# A nanobody interface with a Parvarchaeota thioredoxin

The target was a thioredoxin from Candidatus Parvarchaeota, or possibly one domain of that protein: MAENLDESTFHQTLKDTDLALVDFWAEWCMPCKMLEPVLAEVEKEMSGKLKFFRLNVDENPNIASEYGIEGIPTLIVFKQGKPLNAIVGFRPKAQLEKDINESIN

The starting binder was a nanobody (VHH): QVQLQESGGGLVQAGGSLRLSCAASGIISNIFGMAWYRQTPGKQRERIAIIFRGGDTNYVDSVKGRFTISRDDAKNTMYLQMNSLIPEDTAVYYCNLFRIRSYGAEDFWGRGTQVTVSS

Predicted complex (target, then binder):
Amino acid sequence: MAENLDESTFHQTLKDTDLALVDFWAEWCMPCKMLEPVLAEVEKEMSGKLKFFRLNVDENPNIASEYGIEGIPTLIVFKQGKPLNAIVGFRPKAQLEKDINESIN
Amino acid sequence: QVQLQESGGGLVQAGGSLRLSCAASGIISNIFGMAWYRQTPGKQRERIAIIFRGGDTNYVDSVKGRFTISRDDAKNTMYLQMNSLIPEDTAVYYCNLFRIRSYGAEDFWGRGTQVTVSS
Repeated sequence: MAENLDESTFHQTLKDTDLALVDFWAEWCMPCKMLEPVLAEVEKEMSGKLKFFRLNVDENPNIASEYGIEGIPTLIVFKQGKPLNAIVGFRPKAQLEKDINESIN
Repeated sequence: QVQLQESGGGLVQAGGSLRLSCAASGIISNIFGMAWYRQTPGKQRERIAIIFRGGDTNYVDSVKGRFTISRDDAKNTMYLQMNSLIPEDTAVYYCNLFRIRSYGAEDFWGRGTQVTVSS
């Protein structure tokens, strides 16, 4: 289950996490909602490899601005708080798993 | 429109060094990251180094410790310092600039520069 991050928890939580995926989203974003069930399936299969988090960009605009995010959904893969890659836009499950594995290997 | 141009490639002996440059022109804003890729014949283009908006860097294992990516924001130029070169580093090297826009990712690519490492 993806944990919600905010400005007070984002940096420290990711720094304390070996591999993480953060879903940048907003309530108005229909492709983000389409991605939710896909991410839930991917999390079931990959939670042993990386932890899954969410960051609402409307509630946390400074964090989104830090990474230059103008479009959502955007997934950023982190290692110990440092970004490794960004996956922009909706992806079906197979492509999303491929993109994540390429980011962490 | 952003345009990228690599320079600094060429022929070098194994064990030597090269510094690649990537000059960016046009309106440059909201950059997520800038990266170097390389491609050998018959293989897919591989990202070997990236420097993100906040200054963090990441490298593939095959170049870690030997290559250093950096940028000079005043000159709108990204660099790849390549040390301890080996023949396996022979490839066409491409610079890439990546932005996250409201309707998708936006990539800009240079034309590539050849690096040849002789034994």

The site ran from a helix on the target (S65 to Y67), through a loop (G68 to G71), onto strands carrying I76 and K82 to V88. Residues are numbered sequentially along each chain, without an antibody numbering scheme. All structures were computed, and every judgement of binding came from a prediction of interface quality, with nothing measured. Each variant was built on, and compared with, the best design so far, called the incumbent.

## CDR3 and CDR2

The first change, D107->N, neutralized a CDR3 aspartate that had no steady contact with the target. Carrying it, the binder was predicted to bind better than the starting design, and it became the incumbent. N107 made no steady contact either, and the binder's framework residue R47 lost its hydrogen bond to target N85. The contacts did not explain the gain.

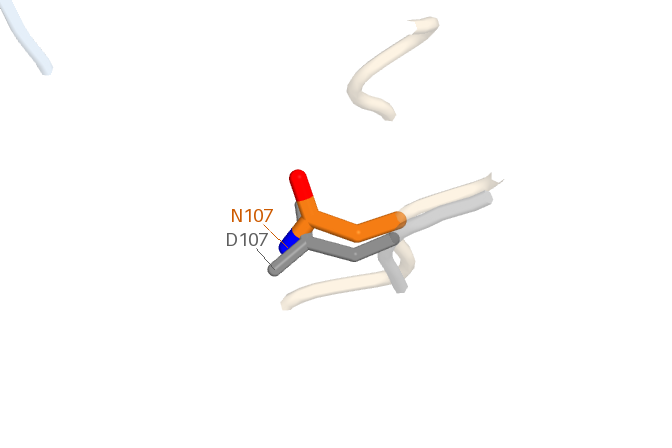
D107->N, with no target residue near enough to draw; in the close-ups the old side chain is gray, the new one orange and target residues blue. The close-ups each come from a single predicted structure, whose polar contacts are dashed; only those that persist from model to model count as bonds in the text.

A105->G removed the CDR3 methyl group that rested against target V88. The models marked this as a large setback, and alanine stayed. Glycine only grazed V88, and the backbone hydrogen bond between binder I100 and target E70 disappeared. Glycine probably both gave up a hydrophobic contact and loosened the loop.

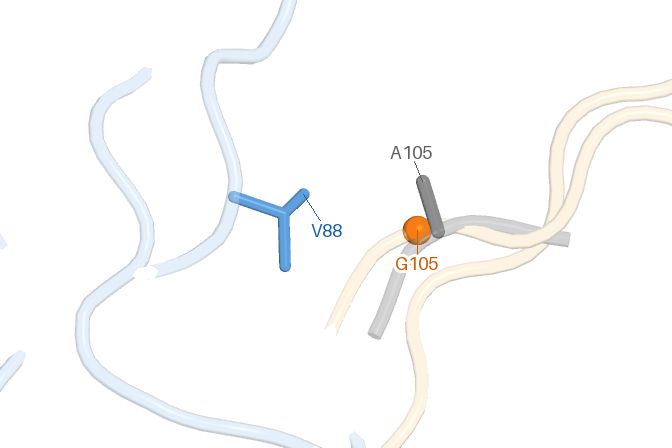
A105->G beside target V88.

The next variant combined G54->N, at a CDR2 position without steady contact, with A105->P, again opposite target V88. With both, the binder was predicted to hold the target more firmly, and both were carried forward. N54 lay against target E66 and hydrogen-bonded to it, while P105 kept the V88 contact. Binder R53 traded a hydrogen bond to the E66 backbone and contact with G68 for packing against E66, and binder I100 gained contact with target G71. The new polar contact or a stiffer CDR3 could have helped, but neither change was tested alone.

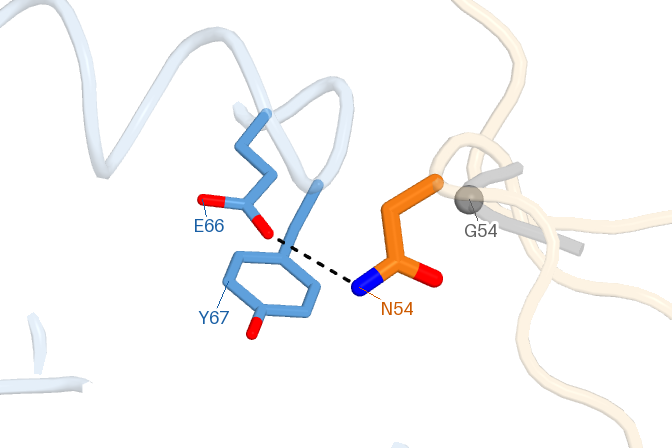
G54->N beside target E66 and Y67.

N58->Y enlarged a CDR2 residue that, in the incumbent, only brushed target P83 and L84. With tyrosine in place, predicted binding fell sharply, and the change was dropped. The ring did pack against L84, but binder I100 lost its contact with target G71. The extra bulk may have shifted the binder at the expense of CDR3, so an added contact need not improve the whole interface.

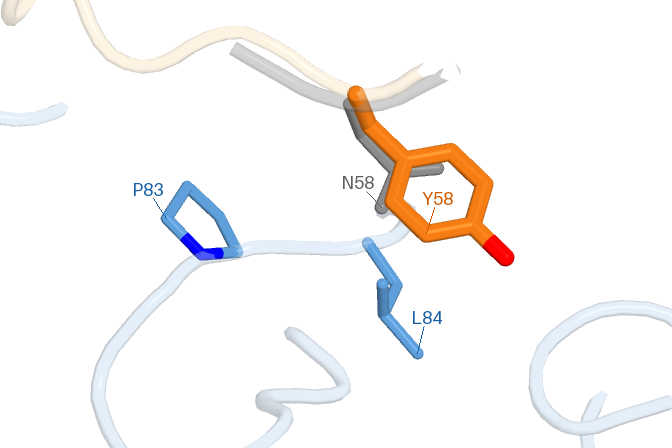
N58->Y beside target P83 and L84.

## The helix and the E70 loop

S102->D placed an acid where a CDR3 serine lightly touched target E70 and G71. The computed outcome was a strongly destabilized complex, and serine was retained. No reliable pose emerged, so the new contacts were unknown. Repulsion between the aspartate and E70 was a plausible cause.

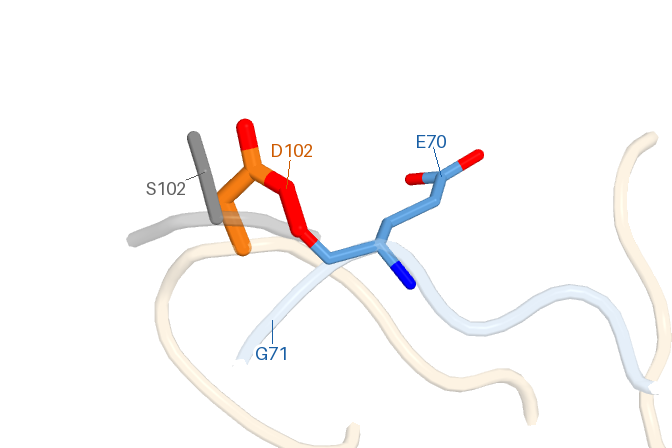
S102->D beside target E70 and G71.

R53->K exchanged one positive side chain for another in CDR2. The arginine had hydrogen-bonded to the backbone of target S65 and lain against E66 and Y67. Carrying lysine, the binder was expected to bind better, and this variant became the incumbent. K53 preserved the S65 bond and the Y67 contact but no longer packed against E66. Its smaller head group may have fitted the helix end more easily, although no new contact accounted for the gain.

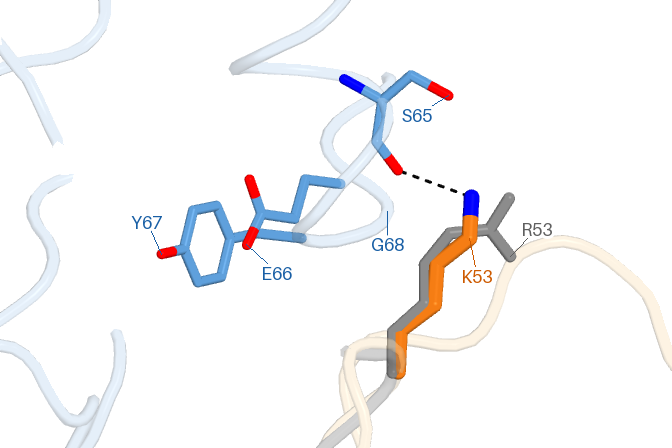
R53->K beside target S65, E66, Y67 and G68.

I100->P altered a CDR3 residue that packed against target G71 and V88 and shared a backbone hydrogen bond with E70. The prediction was a severe setback, and the change was discarded. The variant could not be placed on the target with confidence. Proline lacks an amide hydrogen and restricts the backbone, so it may have disrupted the pairing with E70 as well as removing isoleucine's hydrophobic reach.

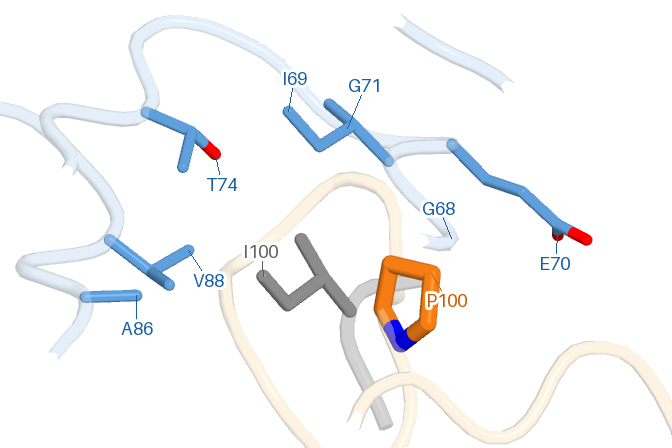
I100->P laid onto the incumbent's pose, with target G68 to G71, T74, A86 and V88.

R101->V replaced the neighbouring arginine, which formed a salt bridge with target E70. With valine, the modelled binder held the target far less firmly, and arginine stayed. The pose became uncertain. A short, uncharged side chain cannot pair with glutamate, which probably explained the loss.

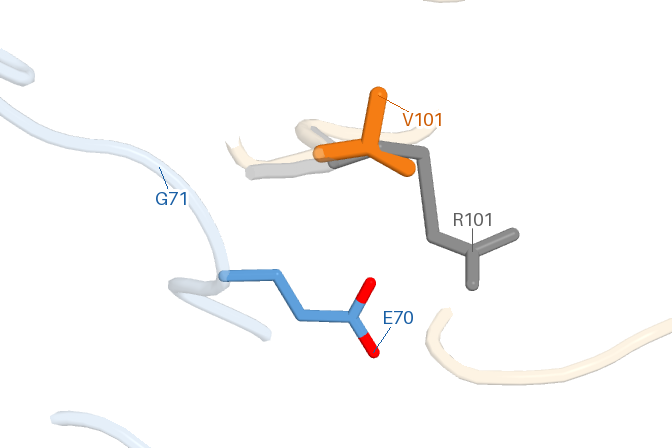
R101->V beside target E70 and G71.

## CDR1 and its surroundings

F32->W enlarged the CDR1 ring that sat against target I76, N85 and A86. With tryptophan in place, computed binding dropped steeply, and the incumbent stood. No dependable pose was found. This patch on the strands seemed to accommodate a phenyl ring but not the wider indole.

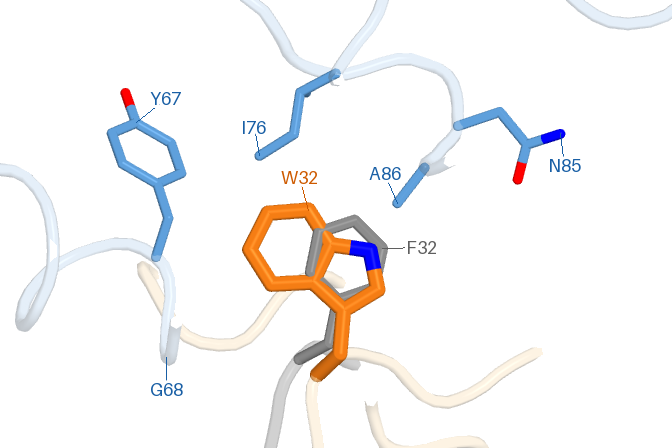
F32->W among target Y67, G68, I76, N85 and A86.

I31->H changed a CDR1 residue that made only glancing contact with target Y67 and G68. The predicted result was a much less stable complex, and the variant was set aside. Its placement was unresolved, and such slight original contacts did not explain so large an effect. Isoleucine may have supported the shape of CDR1 in a way that a polar ring could not.

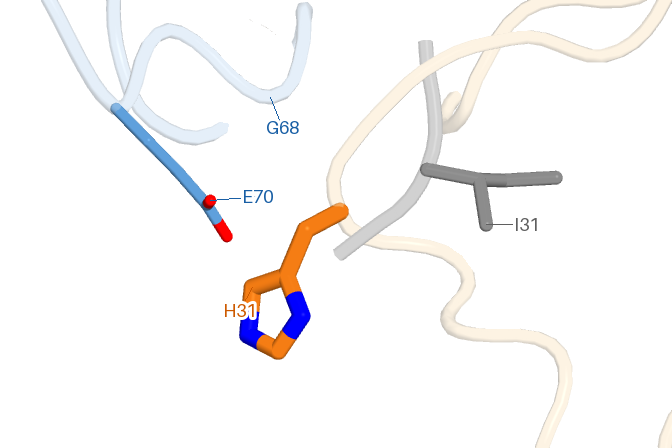
I31->H beside target G68 and E70.

N30->S and F98->W were made together. In CDR1, N30 had lain against target G68 and E70 and hydrogen-bonded to E70; in CDR3, F98 had packed against V88. Carrying the pair, the binder was predicted to bind far worse, and neither change was kept. No trustworthy pose was obtained. Serine may have been too short to reach E70, or tryptophan too large beside V88, and this variant could not separate the two.

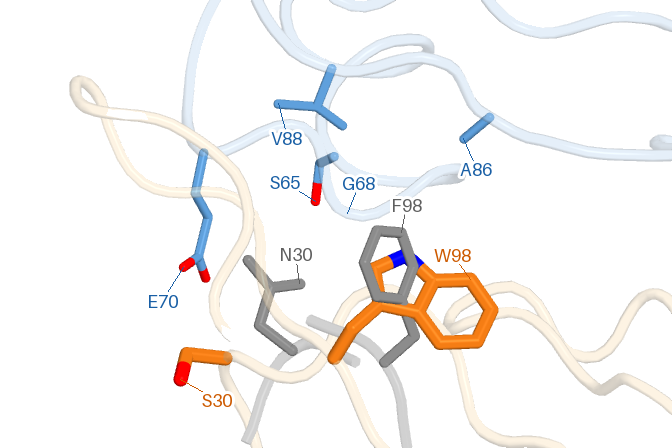
N30->S and F98->W with target S65, G68, E70, A86 and V88.

## Around P83, V88 and E70

D56->N removed the charge from a CDR2 aspartate that rested on target P83. This was judged a major setback in the prediction, and aspartate remained. N56 touched both K82 and P83, while binder I100 gained contact with target I69 and binder K53 lost Y67. Because the two side chains are nearly the same size, charge was the likely difference. Aspartate may have been attracted to nearby K82, although no salt bridge was seen.

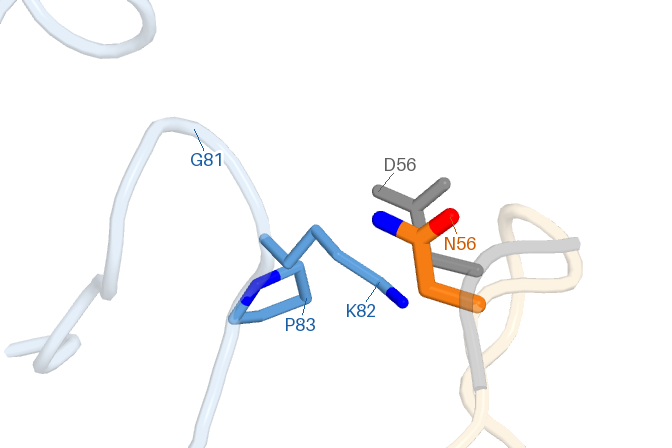
D56->N beside target G81, K82 and P83.

I100->V and P105->Y together changed two CDR3 residues that packed against target V88; I100 also touched G71 and bonded to the E70 backbone. With these changes, the binder was computed to hold the target much more weakly, and both were rejected. The models gave no convincing pose. Valine may have left a gap, or tyrosine may have crowded V88 and released proline's constraint on the loop, but neither could be singled out.

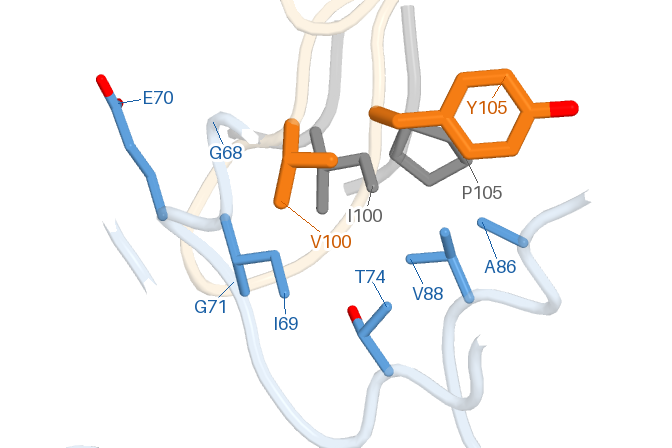
I100->V and P105->Y laid onto the incumbent's pose, with target G68 to G71, T74, A86 and V88.

R101->Y put an aromatic residue in place of the salt-bridge partner of target E70. With tyrosine present, predicted binding fell heavily, and the incumbent was unchanged. The binder again lacked a well-defined position. Since both a small aliphatic residue and a large polar one had fared badly here, the missing positive charge was the simplest explanation.

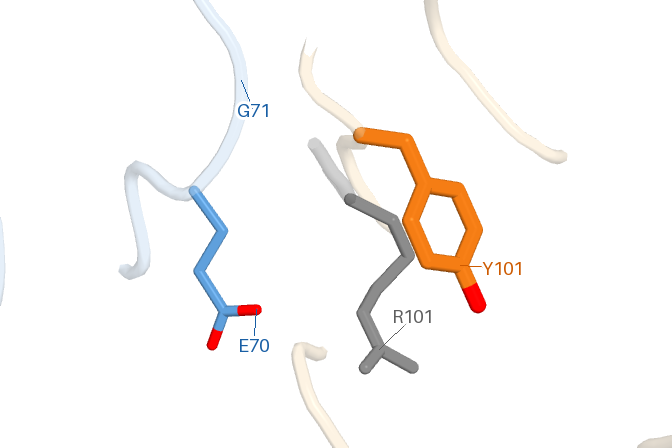
R101->Y beside target E70 and G71.

N30->T altered, this time alone, the CDR1 asparagine that touched target G68 and hydrogen-bonded to E70. The modelled outcome was a marked destabilization of the complex, and asparagine was kept. The binding geometry remained uncertain. Threonine, like serine, carries its polar group closer to the backbone, suggesting that the reach of the asparagine amide mattered.

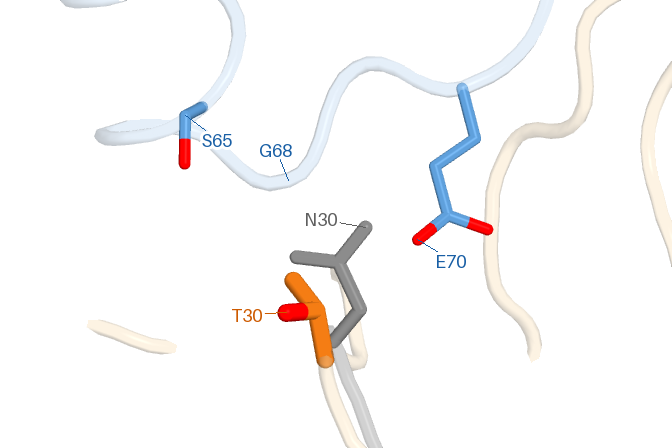
N30->T beside target S65, G68 and E70.

D56->I substituted a hydrophobic side chain for the CDR2 aspartate on target P83. Carrying isoleucine, the binder was expected to bind much worse, and the change was not adopted. I56 packed against K82 and P83, as asparagine had. Both neutral replacements thus added contact yet fared badly, supporting the inference that the negative charge was useful.

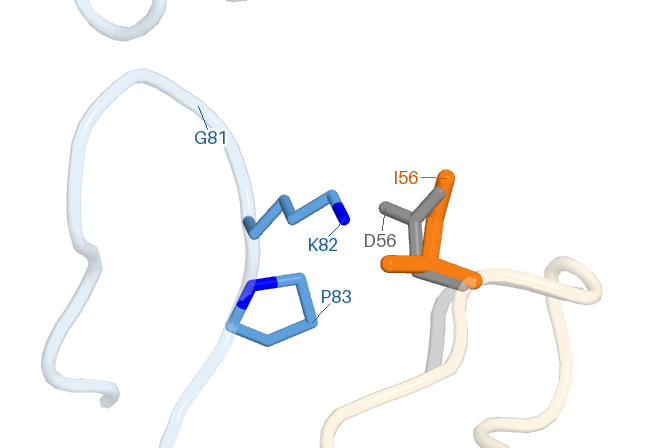
D56->I beside target G81, K82 and P83.

## What the target asks of a binder

The best design carried R53->K, G54->N, A105->P and D107->N. It was predicted to bind far better than the starting nanobody, with a confidently modelled interface.

Its sequence was: QVQLQESGGGLVQAGGSLRLSCAASGIISNIFGMAWYRQTPGKQRERIAIIFKNGDTNYVDSVKGRFTISRDDAKNTMYLQMNSLIPEDTAVYYCNLFRIRSYGPENFWGRGTQVTVSS

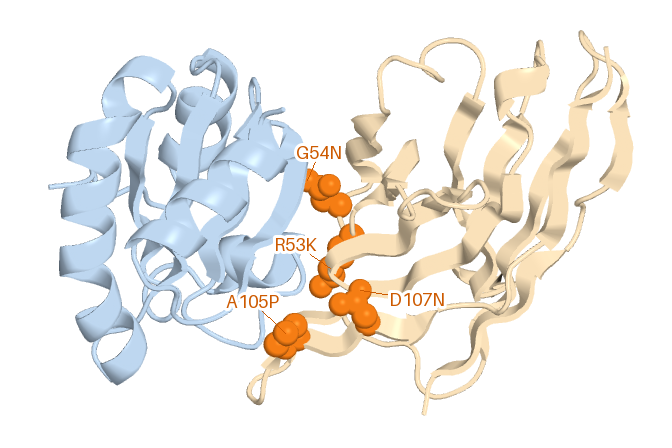
The final complex, with the target pale blue, the binder pale orange and side chains that differ from the start shown as orange spheres.

The predictions favored a binder that surrounded target E70 with a positive charge at position 101, an asparagine amide at 30 and a backbone hydrogen bond from I100. On the strands, they favored closely fitted hydrophobic side chains: binder F32 against target I76, N85 and A86, and binder F98, I100 and P105 around V88. Binder F52 on target P83 and L84, and the bond from binder R47 to the L84 backbone, were present at both start and finish but were never varied.

In CDR2, the models preferred lysine to arginine at 53 against the target helix, and aspartate at 56 near target K82. Asparagine at 54, facing target E66, was favored only as tested alongside P105. Away from the contacts, neutral asparagine was preferred to aspartate at 107.

The predictions argued against an acid at binder position 102 beside target E70, loss of charge at 56 or 101, larger rings at 32 or 58, threonine at 30, histidine at 31, proline at 100 and glycine at 105. Extra packing alone was a poor guide, and keeping charge and side-chain size matched to the target appeared to matter more.